# Shaping a minibinder against a bacterial DNA methylase domain

The target was a bacterial DNA methylase N-4/N-6 domain-containing protein, possibly a single domain of it. Its site combined largely hydrophobic helical surfaces, a strand available for backbone pairing, and several lysines.

Target sequence: MLGVEAFLDEMQKVANEAYRVLKKGKMCAVMIGDVRKCGKVIPLGFRMMECFLQAGFANKEIIIKEQHNCRSTDYWEKQNNNFLILAHEYIFVFQK

Starting sequence of the 64-residue binder: MRFNASELEPGEPYRYRTFQADPDVLIRIGLRRELDGSVHIAILAREPGGILDPLRIILEDLED

The two are predicted to dock like this:
């Protein structure tokens, strides 16, 4: 769990720099999914969205992409546990 | 990390830089300028629990 926060701290720096260099009115797209660790869903997609909003971007679009041939999906099905399979990714479209 | 678009020629391979974010987190960030002028950012991260899948950030047009 501590590693996720360190990753997000660096992603905030990336978001701030992306905002600085992007022309006004232009788009920035981020493709990212959520992850499961130790039985918990880490909402990495939404945490990443917060980094970009804090940098100054506005959400233009939120796109949810369904995954059909994910290797991790096969793994979770074989584990016979009570978890829903993480079979999605987000595409966030941000505007400066 | 600072983005310097003047150092990126369109169509050239990704240029990577690696950062140790803390003792347990290693992050590699790659930059590439596409032929249409957009900048793609590829990010890979390693932490004690494994490697996160690569993520992609696309910037439509840069000030530089």
């Amino acid at each position: 769990m501590l590693g996720v926060e360190a990753f997000l701290d660096e992603m905030q720096k990336v978001a701030n720099e992306a905002y600085r260099v992007l022309k006004k009115g232009k788009m920035c797209a981020v493709m990212i999914g959520d992850v499961r660790k130790c039985g918990k869903v880490i909402p990495l997609g939404f945490r990443m969205m917060e980094c970009f909003l804090q940098a100054g971007f506005a959400n233009k679009e939120i796109i949810i992409k369904e995954q059909h041939n994910c290797r991790s999906t096969d793994y979770w099905e074989k584990q016979n546990n009570n978890f829903l399979i993480l079979a999605h990714e987000y595409i966030f479209v941000f505007q400066k | 990390m600072r983005f310097n678009a003047s150092e990126l020629e369109p169509g050239e391979p990704y240029r990577y830089r690696t950062f140790q974010a803390d003792p347990d987190v290693l992050i590699r960030i790659g930059l590439r300028r596409e032929l249409d002028g957009s900048v793609h950012i590829a990010i890979l991260a390693r932490e004690p629990g494994g490697i996160l899948d690569p993520l992609r950030i696309i910037l439509e047009d840069l000030e530089d």

Structures and binding effects alike were computed with a model rather than measured. In the starting complex, the binder's fourth strand and the loop after it paired with the target's backbone from Met27 to Met31, while its other strands faced the target helix bearing Phe7. Each round applied substitutions to the incumbent, the best design so far, and only an improvement was carried forward.

## The terminal loops and the paired strand

In round 1, the I43L/E63A variant was predicted to bind less tightly than the incumbent. Binder Ile43, in the third strand, had rested against target Met11. In the binder's C-terminal loop, Glu63 had touched target Val21 and Lys23, with a backbone hydrogen bond to the former. Leucine branches differently and alanine removes both reach and charge, but the variant had no reliable pose to show which mattered.

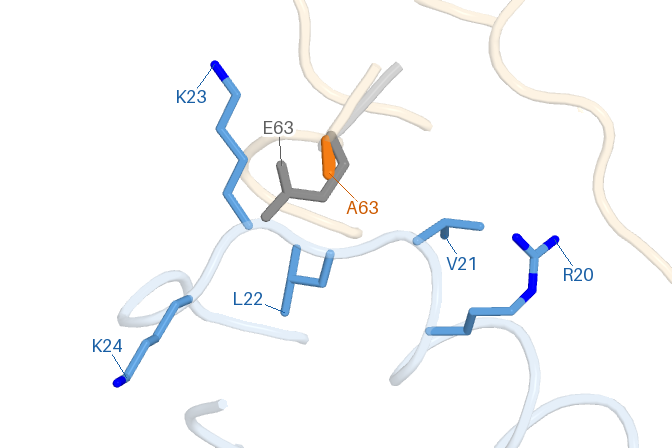
E63A near target Val21 and Lys23, with the old side chain in gray, the new one in orange and target residues in blue. The close-ups each come from a single predicted structure, whose polar contacts are dashed; the text counts only contacts that most of the models share.

The computed outcome of F3D/D22Q/D61T in round 2 was a large loss. Binder Phe3, in the N-terminal loop, had covered target Glu17, Ala18 and Val21. Binder Asp22 had met target Ala6, and binder Asp61 had formed a salt bridge with target Lys23. The variant could not be placed with confidence, so a lost ring, an acid near target Glu17 and a missing salt bridge were only possible causes.

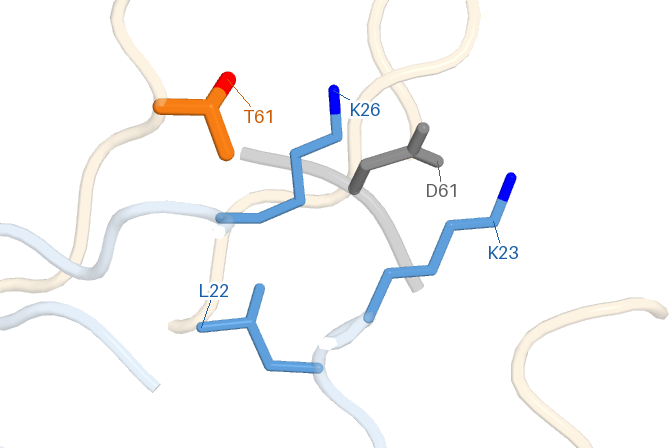
D61T laid onto the earlier design's pose, beside target Leu22, Lys23 and Lys26.

Under F3Y/D22E in round 3, predicted affinity moved downward. Both substitutions were conservative, adding a hydroxyl to the ring that had lain on target Ala18 and Val21 and lengthening the first-strand acid beside target Ala6. The hydroxyl may have suited that nonpolar patch poorly, although the new geometry was uncertain.

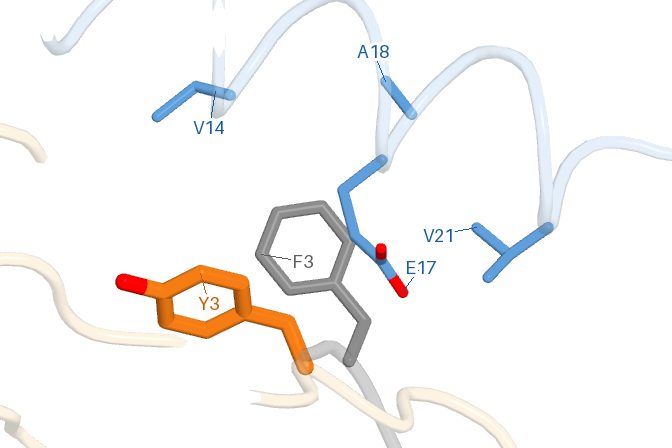
F3Y laid onto the earlier design's pose, with target Val14, Glu17, Ala18 and Val21.

With L59F/E63R in round 4, the modelled interaction was undermined. Binder Leu59, in the fourth strand, had fitted against target Ala18 and Cys28, where phenylalanine might have been too bulky. Arginine at binder position 63 also reversed a charge near target Lys23. No dependable pose emerged to test either idea.

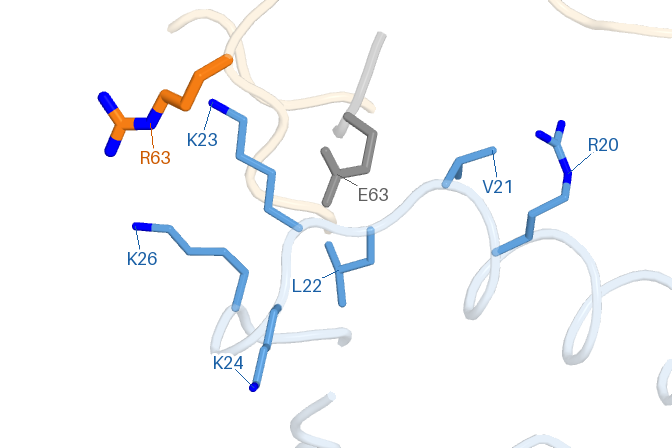
E63R laid onto the earlier design's pose, near target Arg20, Val21 and Lys23.

In round 5, E60Y/L62Y left predicted affinity about level with the incumbent's. Binder Tyr60 kept the backbone pairing and packing with target Met27 but left target Lys26. Binder Leu62 had touched target Val21 and Leu22, whereas tyrosine found no steady partner, and the salt bridge from binder Asp61 to target Lys23 disappeared. The contacts did not explain why these losses cost so little. Neither substitution was kept.

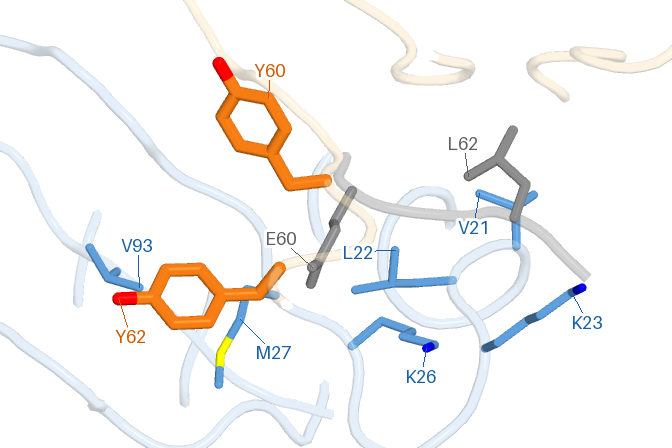
E60Y/L62Y beside target Val21, Leu22, Lys26 and Met27.

The predicted effect of F3Y/L52G/E60I in round 6 was detrimental. Glycine removed the loop side chain that had met target Phe7 and probably made the loop more flexible. Isoleucine replaced the acid beside target Lys26 and Met27, and tyrosine again replaced binder Phe3. The variant's placement was unresolved, and no single substitution could be blamed.

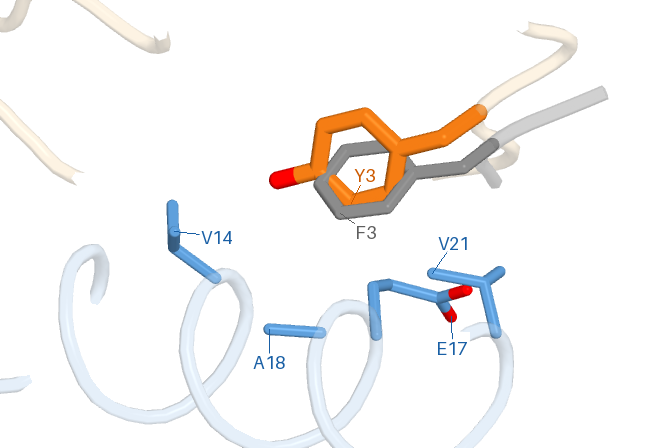
F3Y with target Val14, Glu17, Ala18 and Val21.

The F3Y/I58F/E63D variant of round 7 was computed to bind less tightly. Binder Ile58 and Glu63 had made backbone hydrogen bonds with target Ala29 and Val21, respectively. Other side chains can support such bonds, but no trustworthy pose showed whether they survived. Every variant with binder Tyr3 had now fallen short, which cast suspicion on it without isolating it.

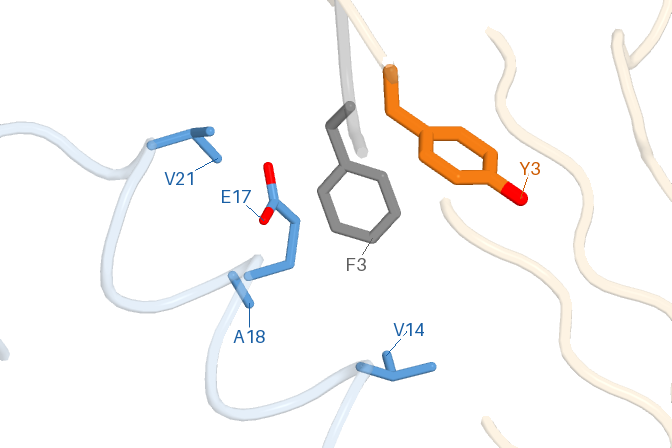
F3Y overlaid on the earlier design's pose, near target Glu17, Ala18 and Val21.

For R2K in round 8, the predicted outcome was essentially no change. Binder Arg2 had formed a salt bridge with target Glu17 while sitting close to the like charge of target Arg20. Lysine simply lay against that glutamate, so an attraction and a repulsion may have been given up together. The starting design remained the incumbent.

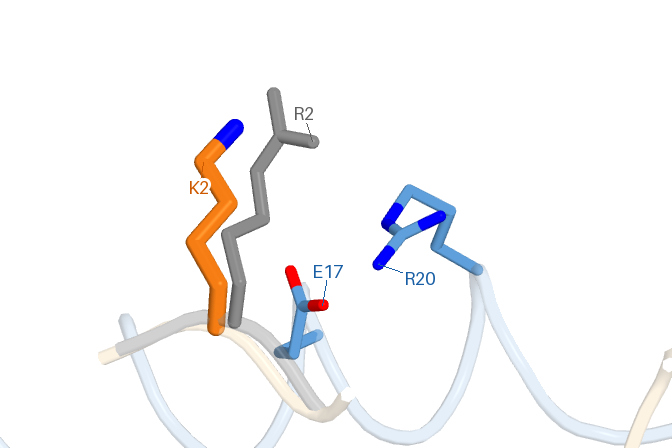
R2K beside target Glu17 and Arg20.

## The fourth strand and the patch around target Val21

Under A5V/E47D/L55V in round 9, predicted affinity moved upward. Binder Val5 reached target Val21, where alanine had made no lasting contact, and binder Asp47 preserved the salt bridge to target Lys37. In the fourth strand, binder Val55 kept target Ile32 but gave up target Phe7 and Met48, while binder Leu52 gained target Leu44. The new hydrophobic contacts plausibly helped, though the credit could not be divided. All three substitutions were carried forward.

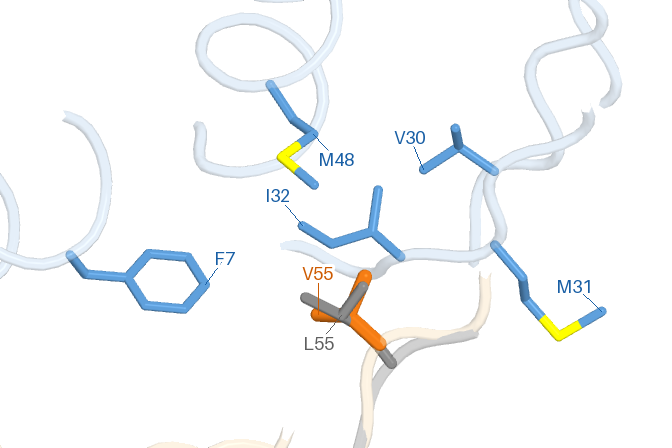
L55V among target Phe7, Ile32 and Met48.

With M1T/V55L/R56V in round 10, the modelled interaction was weakened. Binder position 1 only grazed the target before and after, and the restored binder Leu55 regained target Met48. Binder Arg56, however, had both lain against target Met31 and paired with its backbone, whereas valine hardly reached that strand. Loosened strand pairing was therefore a reasonable, though unproven, explanation.

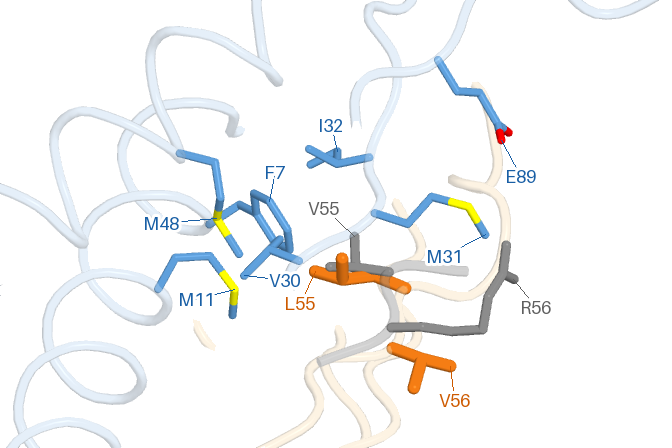
V55L/R56V near target Val30, Met31, Ile32 and Met48.

In round 11, L62V greatly improved predicted affinity over the incumbent. Binder Leu62 had contacted target Val21 and Leu22, and valine kept only the former, so the contacts did not explain the gain. A compact, beta-branched side chain may have suited the shape of the C-terminal loop. As the only substitution, it earned the credit, and this variant became the incumbent.

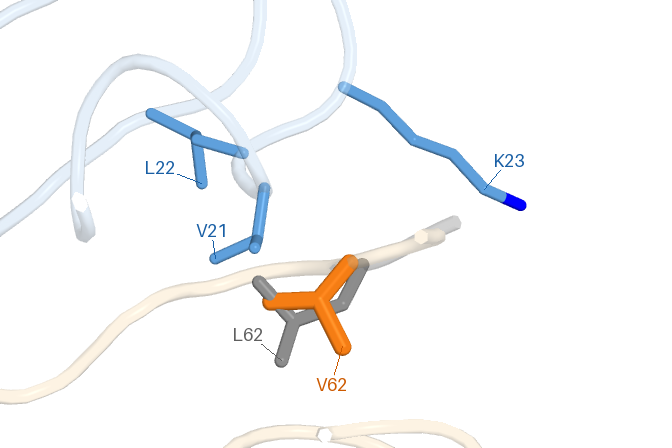
L62V beside target Val21, Leu22 and Lys23.

The computed effect of D47Y/V55Y/V62Q in round 12 was severely detrimental. Binder Tyr47 still touched target Lys37 but could not form the salt bridge. Binder Tyr55 reached target Phe7 as well as Ile32, and binder Gln62 stayed on target Val21. Crowding by the ring in the fourth strand, or a polar amide replacing the favorable valine, could have contributed.

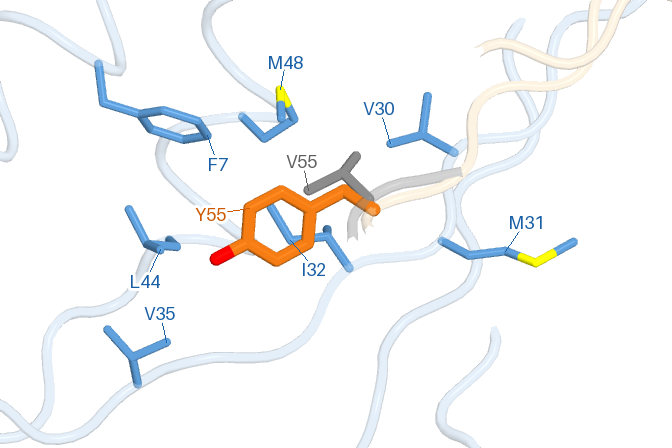
V55Y among target Phe7, Ile32, Leu44 and Met48.

Round 13's V5R/V55T/D61E variant was predicted to bind less tightly. Binder Arg5 lost valine's contact with target Val21, and binder Thr55 brought a polar side chain against target Ile32. Binder Glu61 formed salt bridges with both target Lys23 and Lys26, where aspartate had bridged only the former. The extra charge pair apparently did not offset the poorer hydrophobic fit.

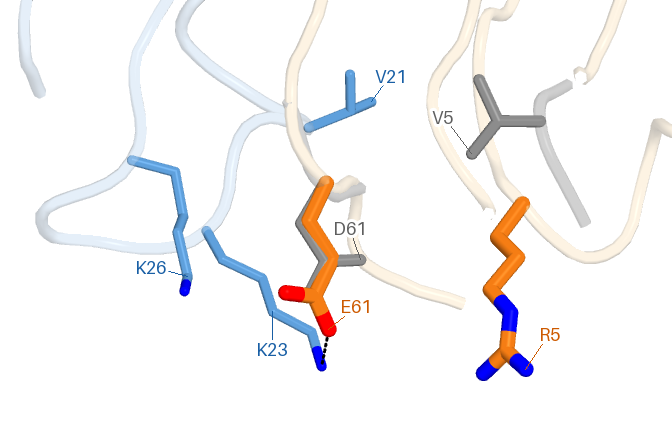
V5R/D61E with target Val21, Lys23 and Lys26.

## Along the target's N-terminal helix

The predicted outcome of I29S/I43L in round 14 was a large loss. Binder Ile29, in the second strand, had brushed target Val14, while serine made no stable contact. Binder Ile43 had by now spanned target Met11 and Val14, but leucine held only the methionine. Binder Phe3 also lost a backbone hydrogen bond to target Arg20, and binder Val5 left target Val21, suggesting that changes in the sheet had shifted the N-terminal loop.

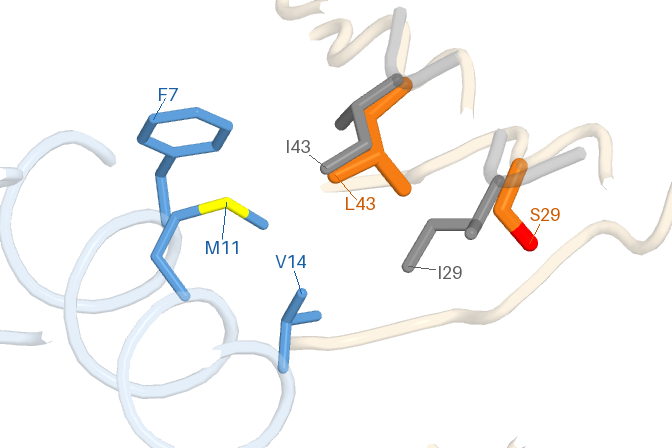
I29S/I43L near target Phe7, Met11 and Val14.

Under V5F/D22Y/D61K in round 15, computed affinity fell. Binder Phe5 and Tyr22 kept their predecessors' partners, target Val21 and Ala6. Binder Lys61 retained the backbone bond to target Lys23 but replaced the salt bridge with a like charge. Binder Phe3 also came away from target Val14 and Ala18, perhaps displaced by the new ring nearby. Either disturbance could have outweighed the packing gained elsewhere.

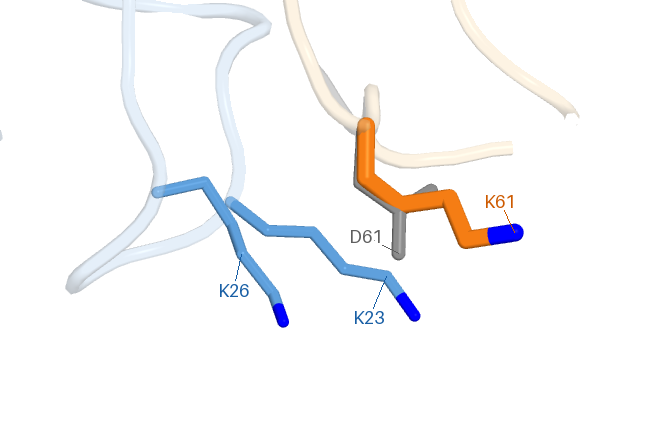
D61K beside target Lys23 and Lys26.

With F19V/D47L in round 16, the modelled interaction was reinforced. Binder Val19, in the first strand, lay against target Glu10 as phenylalanine had. Binder Leu47 exchanged the salt bridge to target Lys37 for contact with target Gly3, Val4 and Phe7. Covering this nonpolar end of the helix seemed the likelier benefit, although neither substitution was tested alone. Both entered the incumbent.

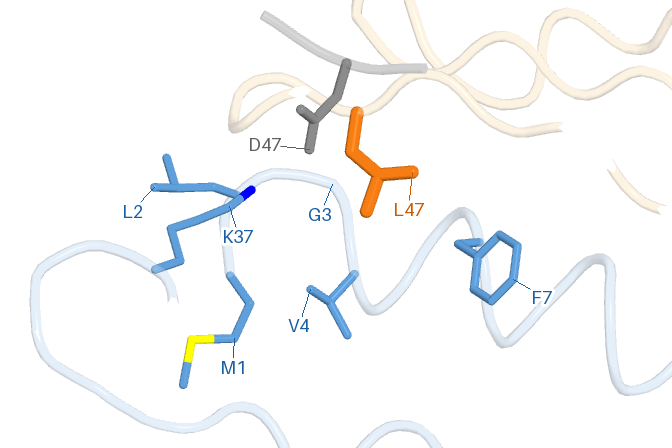
D47L with target Gly3, Val4, Phe7 and Lys37.

In round 17, F3N diminished predicted affinity. Binder Phe3 had lain across target Val14, Glu17 and Ala18, with backbone hydrogen bonds to target Glu17 and Arg20. Asparagine sustained none of these contacts. This lone substitution gave the clearest evidence that the ring helped anchor the loop, probably by burying helical surface that a small polar side chain could not cover.

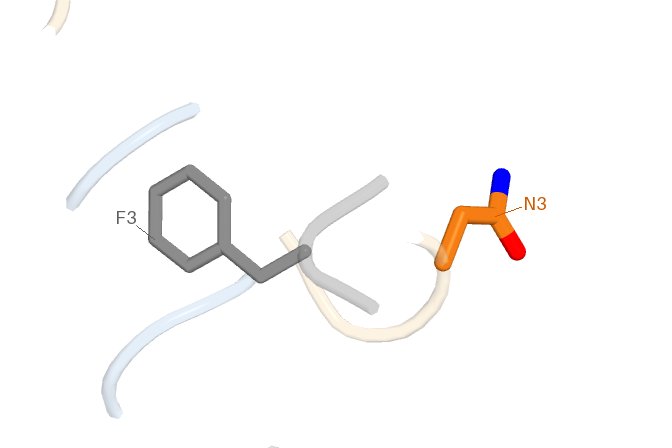
F3N with the old binder laid onto the new pose and no target residue close enough to draw.

The predicted effect of D22W in round 18 was neutral. Binder Trp22 kept aspartate's contact with target Ala6 and added target Met1, while binder Pro48 lost target Leu2. The large ring seemed merely to trade one peripheral contact for another, and it was not retained.

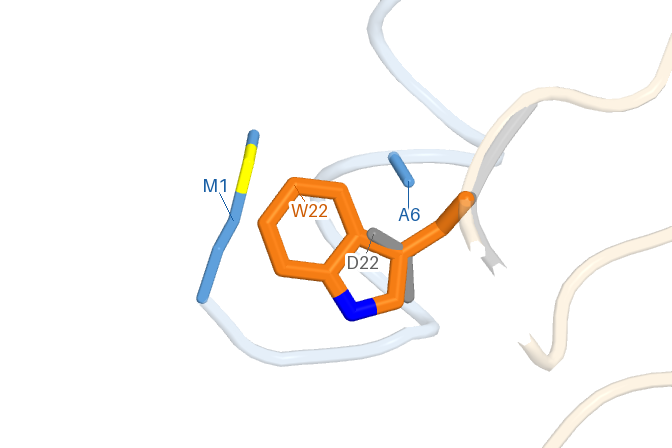
D22W beside target Met1 and Ala6.

The A21I variant of round 19 was predicted to bind about as tightly as the incumbent. Binder Ile21, in the first strand, met target Ala6 and Glu10 just as alanine had. Binder Asp22, Val25 and Pro48 lost contact with target Ala6, Phe7 and Leu2, respectively, so any benefit of the added bulk may have been cancelled nearby. Alanine stayed.

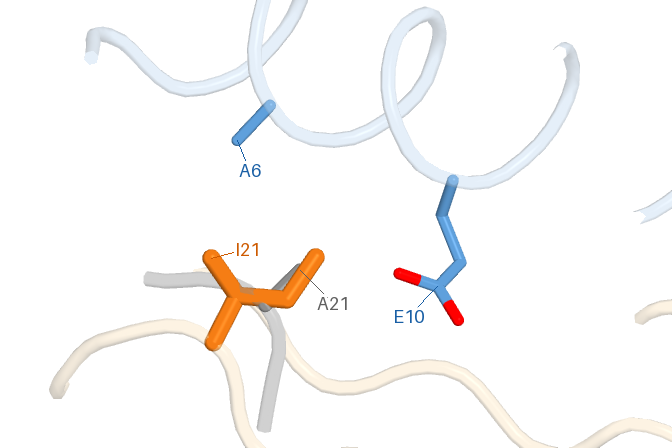
A21I beside target Ala6 and Glu10.

## The whole interface

The best design was the incumbent from round 16, carrying A5V/F19V/E47L/L55V/L62V, and its predicted binding was far better than the starting design's.

Its sequence: MRFNVSELEPGEPYRYRTVQADPDVLIRIGLRRELDGSVHIAILARLPGGILDPVRIILEDVED

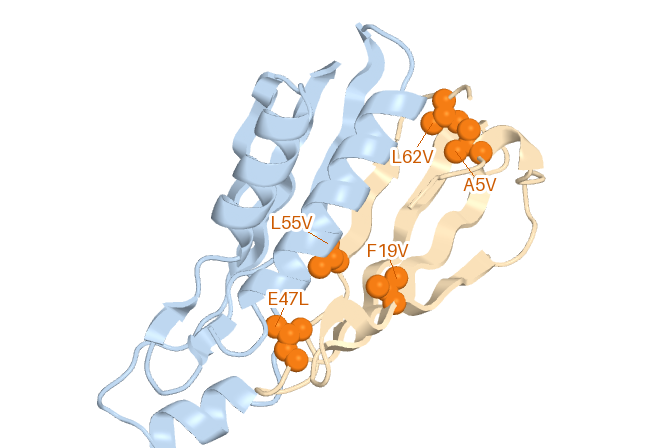
The final complex, with the target in pale blue, the binder in pale orange and side chains that differ from the start as orange spheres.

The predictions favored a binder that paired with the target's backbone and covered the neighboring helix with hydrophobic side chains. Binder Arg56, Ile58 and Glu60 paired with target Met31, Ala29 and Met27, while binder Ile57 and Leu59 supplied nonpolar packing between those bonds. Along the helix, the favored arrangement put binder Phe3 over target Val14 and Ala18, binder Ile43 on target Met11, and binder Leu47 and Leu52 around target Phe7.

Compact hydrophobic residues were favored at binder positions 5 and 62, against target Val21, and at position 55, against target Ile32. An acid at binder position 61 complemented target Lys23. The evidence was firmest for binder Phe3 and Val62, each isolated by a single substitution, whereas binder positions 2, 21 and 22 tolerated change without a gain.

The predictions argued against a small polar residue at binder position 3. With less certainty, because the substitutions came in groups, they also disfavored tyrosine there, polar or bulky replacements for the valines at 5, 55 and 62, a positive charge at 61, changes to binder Ile29 and Ile43, and loosened strand pairing.